Supplementary note: computed mutations in a three-helix minibinder against Streptomyces ScpB

The target was the SMC-Scp complex subunit ScpB from Streptomyces, part of a complex that helps organize and segregate bacterial chromosomes. The sequence used may represent one domain of it.

Target sequence: MGCDEVLALLREREAACRREAERLRGEAERIAGLLVVCEQELARVATACQVVGELPAAHGEAGSGRGRLPAPRAEVSGTVGSQAAEGSGEFTGRMLGVLAAYAGPVRCRQVVEGLGLEAVPREVERVRHQLKKAAAAGRVVQTPGGLFTLARGGAAARG

The binder was a 90-residue minibinder, and its starting version served as the first parent sequence.

Starting binder sequence: NIFKEDKKEIKRQKKEMKKVYEYAVMEGGDNLYQLVMDWFQLAKKELELIELIKKDPENRKKLLNKYENVRLSRRSTYSILKLIYAAAMQ

Modelled complex:
Amino acid sequence: MGCDEVLALLREREAACRREAERLRGEAERIAGLLVVCEQELARVATACQVVGELPAAHGEAGSGRGRLPAPRAEVSGTVGSQAAEGSGEFTGRMLGVLAAYAGPVRCRQVVEGLGLEAVPREVERVRHQLKKAAAAGRVVQTPGGLFTLARGGAAARG
Amino acid sequence: NIFKEDKKEIKRQKKEMKKVYEYAVMEGGDNLYQLVMDWFQLAKKELELIELIKKDPENRKKLLNKYENVRLSRRSTYSILKLIYAAAMQ
């Protein structure tokens, strides 16, 4: 058997190995994608279980299921009703003050109401954005149930 | 074309999800809100992949695989959200 024949056989084996490696890479990518999908589904199911467990109507508790969410204190300061222009830092300070007035974690809508703002989707979305920003900064805690409260030391401006 | 039926499904589901969105924003907690936003993000990604598949036949197989994964996630998220919304309304 000549050297040229051996080299030709080795080149054929090389090409076959390259094709199989490319096939295996493709399968590995497909499997990795399915794993990501599965992990995301597990996270969504876990979140859904938390949401269902928080529903007041799960066993006909609608109308009587108010015990989980604290009522706002009625005497929130009149400064909240000022028509003065609201700077970003002033809005955040008022928002944190509203959170401090509640006995426990609350929904974004309750914060909107505590600020004296109209309870409409636009205002609730604005507050949600600000609360999530404050949570990223460590001033607010978002509970596992998706409610908001002051972080320990969230009123740190006071000490 | 199968994409036409899929786009119709997304459009029908979007009408329902807008109602779930309004409930989530006004009455729900942030966890429900995030599930609804996930549905909208998945629907957007799915539509983008459909258009990319049409424009890039060379990568069709890889793009179809991504599309199917996103579609599965969108449909599952929709199913979960419908169960939650039905429970919330009763």

All structures and outcomes below are a prediction model's reading of the interface; none was measured in a laboratory.

The binder's three helices covered two neighboring areas of the target. In the first, the end of binder helix 1, the loop after it and the start of helix 2 met target residues Arg107, Arg109, Ala119 to Val124, Glu125, Arg128 and Lys132, together with the strand residues Gln142 to Phe148. Binder Met26 lay on the nonpolar part of this area, while binder Glu27 and Asp30 paired with its positive side chains. In the second, binder helices 2 and 3 ran along a target helix that presented Val37, Glu41, Arg44, Ala48 and Val51. Each mutant below was compared with the parent sequence current at that point.

1. Mutant 1 combined Glu27 to Asp, at the end of binder helix 1, with Ser73 to Gln, in helix 3. It was predicted to bind about as well as the parent sequence, which was retained. Asp27 kept both contacts of Glu27, a backbone hydrogen bond to target Arg107 and a salt bridge with target Arg109. Gln73 kept the hydrogen bond of Ser73 to target Arg44 and added packing against Val37, while binder Thr77 lost its own hydrogen bond to Arg44. The acid at position 27 was probably what mattered to the arginines, since either length preserved the charge pairing.

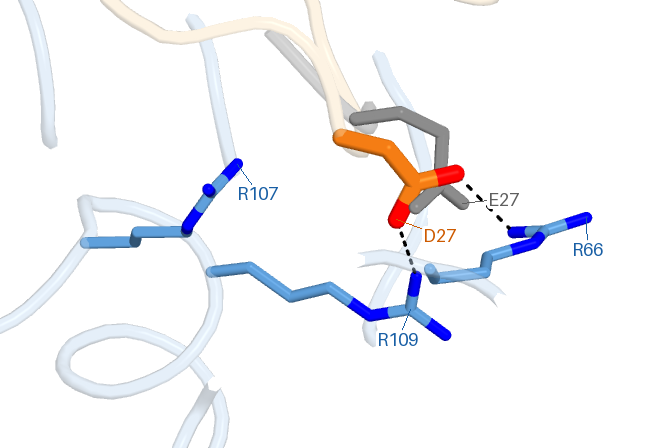
Binder Glu27 to Asp near target Arg66, Arg107 and Arg109, with the old side chain in gray, the new one in orange and the target residues in blue. Dashes in these pictures mark polar contacts in a single prediction; the text counts only contacts that most of the models share.

2. Mutant 2 paired Glu27 to Asp with Leu42 to Tyr, in binder helix 2. It was predicted to bind better than the parent sequence, and both mutations were carried forward. Asp27 held its salt bridge with target Arg109, though its backbone hydrogen bond to Arg107 was absent from this model. Leu42 had made only slight contact with target Arg44; Tyr42 formed a hydrogen bond to it, as did binder Ser76. A polar hydroxyl plausibly suits an arginine better than leucine does, but the two mutations were not separated here.

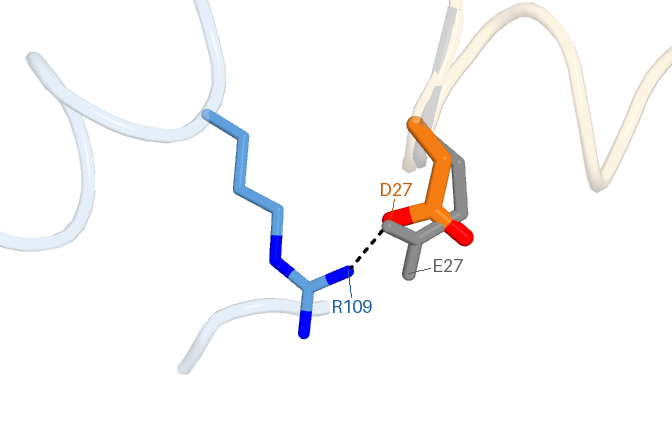
Binder Glu27 to Asp near target Arg109.

3. Mutant 3 carried Leu32 to Phe and Gln34 to Lys, both in binder helix 2. Predicted binding was essentially unchanged, and the parent sequence stayed as it was. Phe32 packed against target Val51 just as Leu32 had. Gln34 had formed a hydrogen bond to target Lys132, whereas Lys34 made no lasting contact, perhaps because two positive charges repel. Binder Asp30 also lost its contacts with target Gly146 and Phe148, so the contacts alone would have suggested a poorer result than the one predicted.

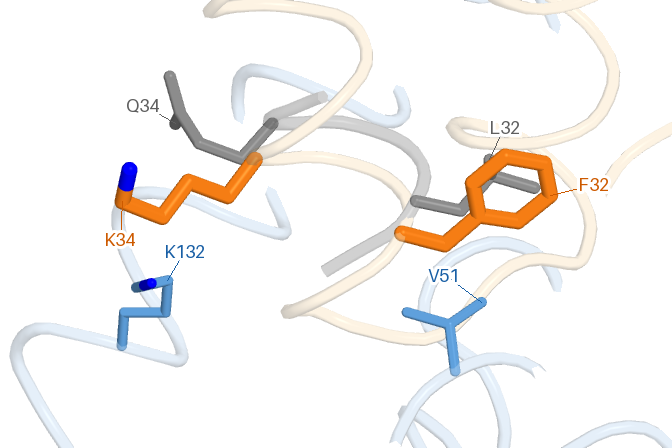
Binder Leu32 to Phe and Gln34 to Lys near target Val51 and Lys132.

4. Mutant 4 joined Gly28 to Tyr, in the loop, with Asp30 to Gln, at the start of binder helix 2. It was predicted to bind worse, and neither mutation was kept. The backbone of Gly28 had made a hydrogen bond to target Arg107; Tyr28 packed on target Leu55 instead. Asp30 had formed salt bridges with target Arg128 and Lys132, and Gln30 retained only a hydrogen bond to Arg128 and packing on Gln142 and Gly146. Loss of the negative charge between two positive side chains is a reasonable explanation, although Tyr28 may have contributed.

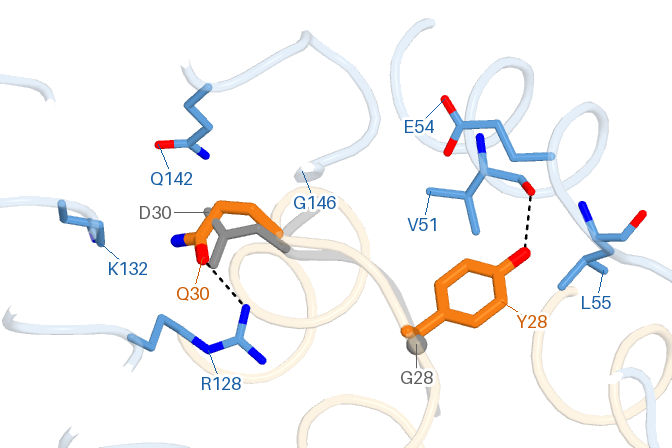
Binder Gly28 to Tyr and Asp30 to Gln near target Val51, Glu54, Leu55, Arg128, Lys132, Gln142 and Gly146.

5. Mutant 5 held a single mutation, Gly29 to Ser, in the loop between binder helices 1 and 2. It was predicted to improve binding, and Ser29 joined the parent sequence. Gly29 had come near target Arg107, Arg128 and Gly146 without firm contact. Ser29 made a hydrogen bond to the backbone of target Gly145 and packed on Gly146, and binder Asn31 gained packing on both glycines. Some contacts disappeared, among them the backbone hydrogen bond of Gly28 to Arg107. A small polar side chain probably suited the exposed backbone of this glycine pair.

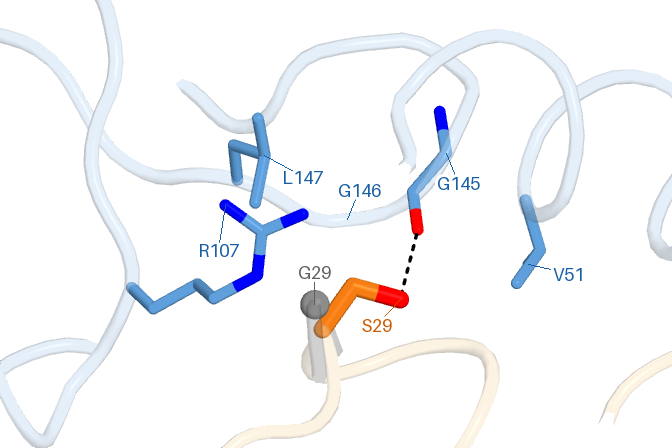
Binder Gly29 to Ser near target Val51, Arg107, Gly145, Gly146 and Leu147.

6. Mutant 6 brought together Tyr21 to Thr, in binder helix 1, and Asn31 to Gly, near the start of helix 2. It was predicted to bind better, and both mutations entered the parent sequence. Tyr21 had made a hydrogen bond to target Glu125, which Thr21 did not replace. Asn31 had packed on target Thr47, Gly145 and Gly146 and made a hydrogen bond to the backbone of Pro144; Gly31 had a single backbone-to-backbone hydrogen bond with Gly145. The listed contacts became fewer, so they do not explain the gain, and the mutations were not tested apart.

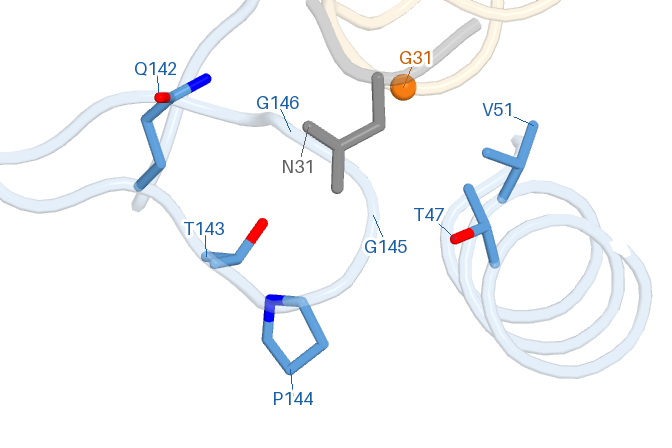
Binder Asn31 to Gly near target Thr47, Val51, Gln142, Thr143, Pro144, Gly145 and Gly146.

7. Mutant 7 contained Asn65 to Arg and Ile80 to Val, both in binder helix 3. It was predicted to bind about equally well, leaving the parent sequence in place. Arg65 packed on target Arg30, which Asn65 had only approached. Ile80 had packed on target Arg44 and Val45; the smaller Val80 kept Arg44 but lost Val45. A little nonpolar contact was perhaps exchanged for a contact between like charges, with no clear net effect.

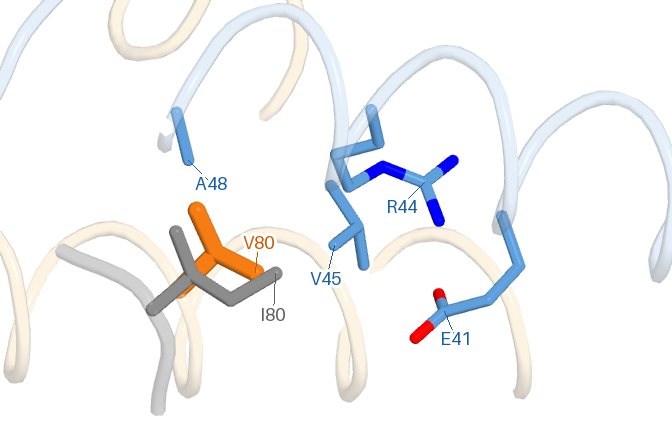
Binder Ile80 to Val near target Glu41, Arg44, Val45 and Ala48.

8. Mutant 8 returned two positions to earlier residues, Asp27 to Glu and Ser29 to Gly. It was predicted to bind far worse, and the parent sequence was retained. Glu27 preserved the backbone hydrogen bond to target Arg107 and the salt bridge with Arg109, and even added packing on Arg109. Gly29 lost the hydrogen bond to the backbone of target Gly145 and the packing on Gly146. Binder Asp30 also lost its hydrogen bond to Gln142. Missing polar contact at position 29 fits the drop, but this mutant could not isolate it.

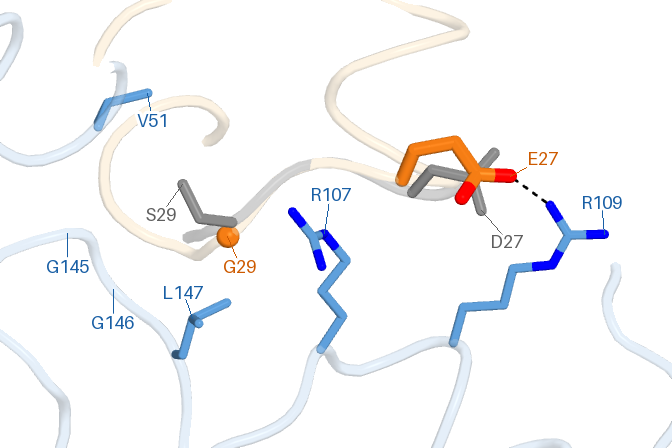
Binder Asp27 to Glu and Ser29 to Gly near target Val51, Arg107, Arg109, Gly145, Gly146 and Leu147.

9. Mutant 9 placed Gly31 to Ala alongside Tyr42 to His, both in binder helix 2. No meaningful change in binding was predicted, and the parent sequence stood. Ala31 packed on target Gly145 in place of the backbone-to-backbone hydrogen bond made by Gly31. His42 only approached target Arg44, without the hydrogen bond of Tyr42. Binder Asp30 gained packing on Gln142, and Leu72 on Val37, which may have offset these losses.

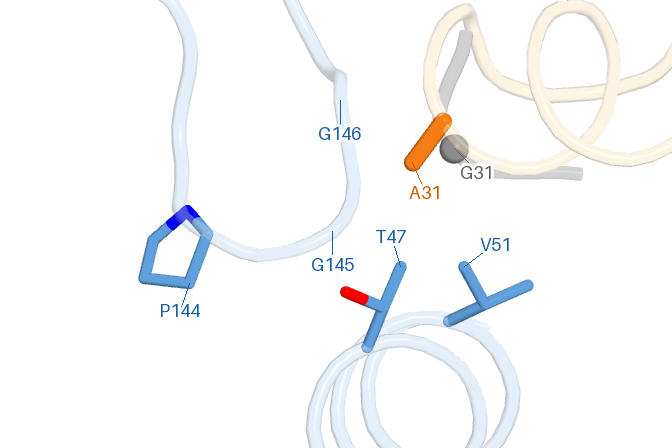
Binder Gly31 to Ala near target Thr47, Val51, Pro144, Gly145 and Gly146.

10. Mutant 10 combined Ser29 to Tyr, in the loop, with Thr77 to Asp, in binder helix 3. It was predicted to impair binding severely, and both mutations were dropped. Tyr29 left target Gly145 and Gly146, packing on Glu54 and Leu55 and making a hydrogen bond to Arg107. Asp77 still packed on target Arg44 but lost the hydrogen bond of Thr77. Binder Asp30 lost its salt bridge with Arg128 and its backbone hydrogen bond with Gly146. The bulk of tyrosine probably did not fit beside the glycines, though the share due to Asp77 is unknown.

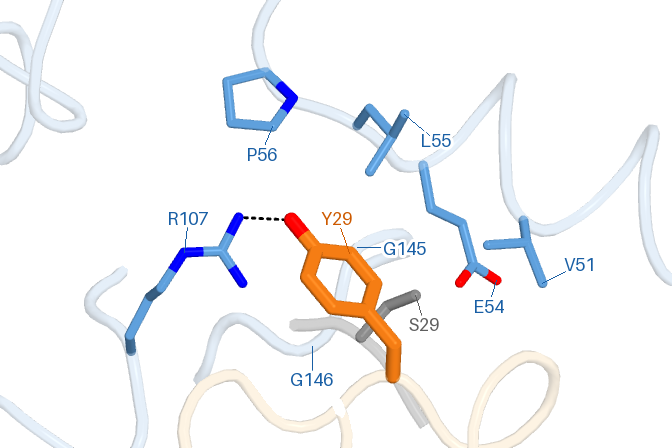
Binder Ser29 to Tyr near target Val51, Glu54, Leu55, Pro56, Arg107, Gly145 and Gly146.

11. Mutant 11 introduced Val25 to Asn, in binder helix 1, and Ser73 to Lys, in helix 3. Binding was predicted to be far worse, so the parent sequence remained. The backbone hydrogen bond of residue 25 to target Arg128 survived, but Asn25 lost the packing of Val25 on Pro121 and Glu125. Lys73 gained a hydrogen bond to target Gln40 and packing on Val37 and Gln40. Because position 73 gained contacts, the loss of nonpolar surface at position 25 is the more plausible cause, though this was not isolated.

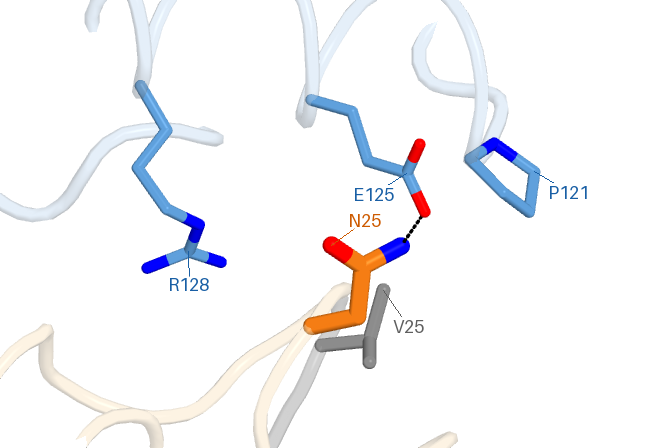
Binder Val25 to Asn near target Pro121, Glu125 and Arg128.

12. Mutant 12 changed only Ser29 to Thr. It was predicted to bind far worse than the parent sequence, which was kept. Thr29 retained packing on target Gly145 but made its hydrogen bond to Glu54 rather than to the backbone of Gly145. Binder Asp30 lost its backbone hydrogen bond with Gly146 and its packing on Gly146 and Phe148. Threonine is also a hydroxyl residue, so its extra methyl group was probably enough to disturb this close contact.

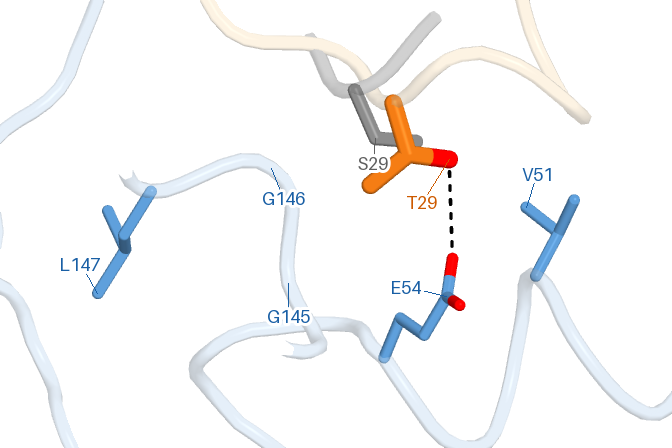
Binder Ser29 to Thr near target Val51, Glu54, Gly145, Gly146 and Leu147.

13. Mutant 13 joined Ser29 to Gly with Tyr42 to Leu. It was predicted to bind far worse, and neither mutation was adopted. Gly29 again lacked the hydrogen bond to the backbone of target Gly145 and the packing on Gly146. Leu42 lost the hydrogen bond of Tyr42 to target Arg44, and binder Ser76 lost its own, although binder Asp38 gained a salt bridge with that arginine. Two polar contacts of the parent sequence were removed together, so their shares cannot be assigned.

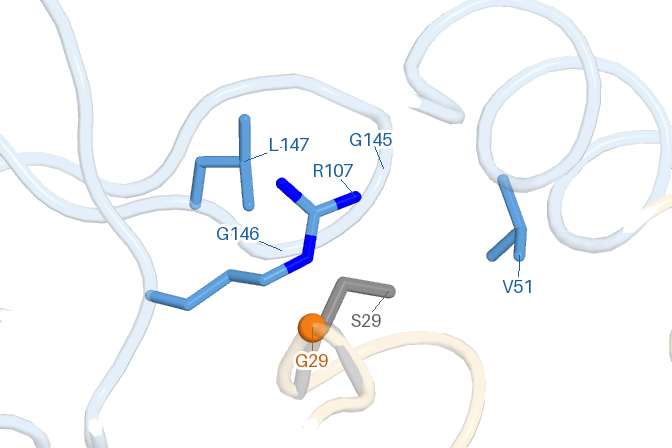
Binder Ser29 to Gly near target Val51, Arg107, Gly145, Gly146 and Leu147.

14. Mutant 14 carried Met26 to Asp, in binder helix 1, and Gln90 to Phe, at the chain end. It was predicted to bind far worse, and the parent sequence was unchanged. Met26 had packed on target Arg109, Ala119, Val120, Pro121 and Val124; Asp26 kept none of this packing and had only a backbone hydrogen bond to Arg109. Residue 90 made no lasting contact in either form. A charged side chain was probably a poor match for this largely nonpolar surface.

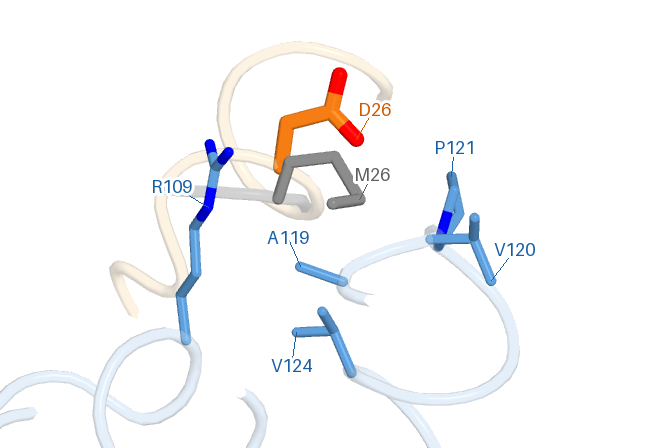
Binder Met26 to Asp near target Arg109, Ala119, Val120, Pro121 and Val124.

15. Mutant 15 combined Asp30 to His with Asn65 to Thr. Predicted binding fell greatly, and both mutations were set aside. Asp30 had joined target Arg128 and Lys132 by salt bridges, Gln142 by a hydrogen bond and Gly146 through the backbone; His30 made no lasting contact. Position 65 had little contact before or after. Nearby, Val25, Met26 and Asp27 each lost a contact. Histidine cannot supply the negative charge of aspartate, which probably explains much of the loss.

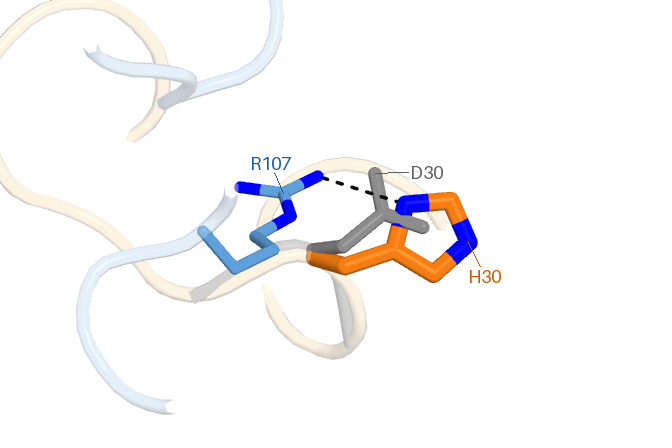
Binder Asp30 to His near target Arg107, with the old binder laid onto the new pose.

16. Mutant 16 held Met26 to Leu and Ala87 to Trp, the latter in binder helix 3. It was predicted to bind worse, and the parent sequence was kept. Leu26 packed only on target Val120, losing the other four partners of Met26. Trp87 gained packing on target Val52, Leu55 and Ala57, while neighboring Ala88 lost Leu55. The shorter leucine probably covered the surface less well, and the new aromatic contacts did not compensate.

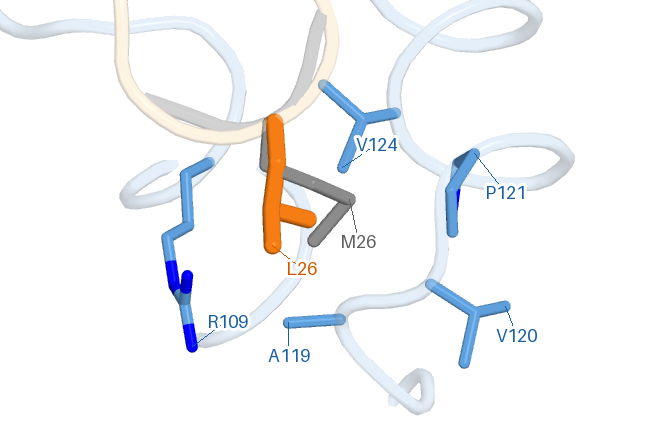
Binder Met26 to Leu near target Arg109, Ala119, Val120, Pro121 and Val124.

The best design overall was therefore the parent sequence left by mutant 6, with Tyr21 to Thr, Glu27 to Asp, Gly29 to Ser, Asn31 to Gly and Leu42 to Tyr. It was predicted to bind far better than the starting binder.

Final binder sequence: NIFKEDKKEIKRQKKEMKKVTEYAVMDGSDGLYQLVMDWFQYAKKELELIELIKKDPENRKKLLNKYENVRLSRRSTYSILKLIYAAAMQ

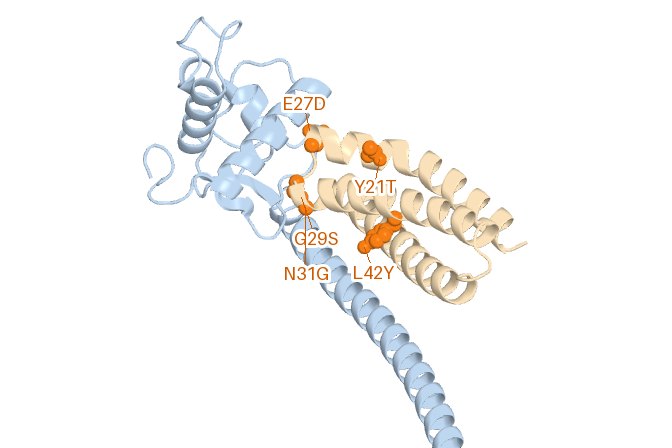
The whole final complex, with the target in pale blue, the binder in pale orange and the side chains that differ from the start as orange spheres.

What this target wants from a binder, as far as the predictions show, is a close polar fit at the glycine strand beside a nonpolar anchor. The clearest evidence concerned binder position 29, where serine was favored over glycine and threonine in single-mutation tests; tyrosine also fared poorly, in a pair. The predictions favor a small hydroxyl side chain facing target Gly145 and Gly146, without added bulk.

At position 30 they favor aspartate, which can pair with target Arg128 and Lys132; glutamine and histidine both accompanied losses. At position 27 either acid maintained the salt bridge with target Arg109, so the choice between them remains unsettled. At position 26 a long, flexible nonpolar side chain such as methionine is favored over Ala119 to Val124, and a charge there is best avoided. Valine at position 25 appears useful against target Pro121, although its replacement was tested only in a pair.

Elsewhere the guidance is weaker. Tyrosine at position 42 accompanied a gain and offered target Arg44 a hydrogen bond, yet histidine, tested with another mutation, cost nothing clear. Glycine at position 31 also accompanied a gain, and alanine appeared tolerated. Extra contacts on helix 3, from residues 65, 73 or 87, never brought a predicted improvement, so they should not be bought at the expense of the loop and its flanking residues.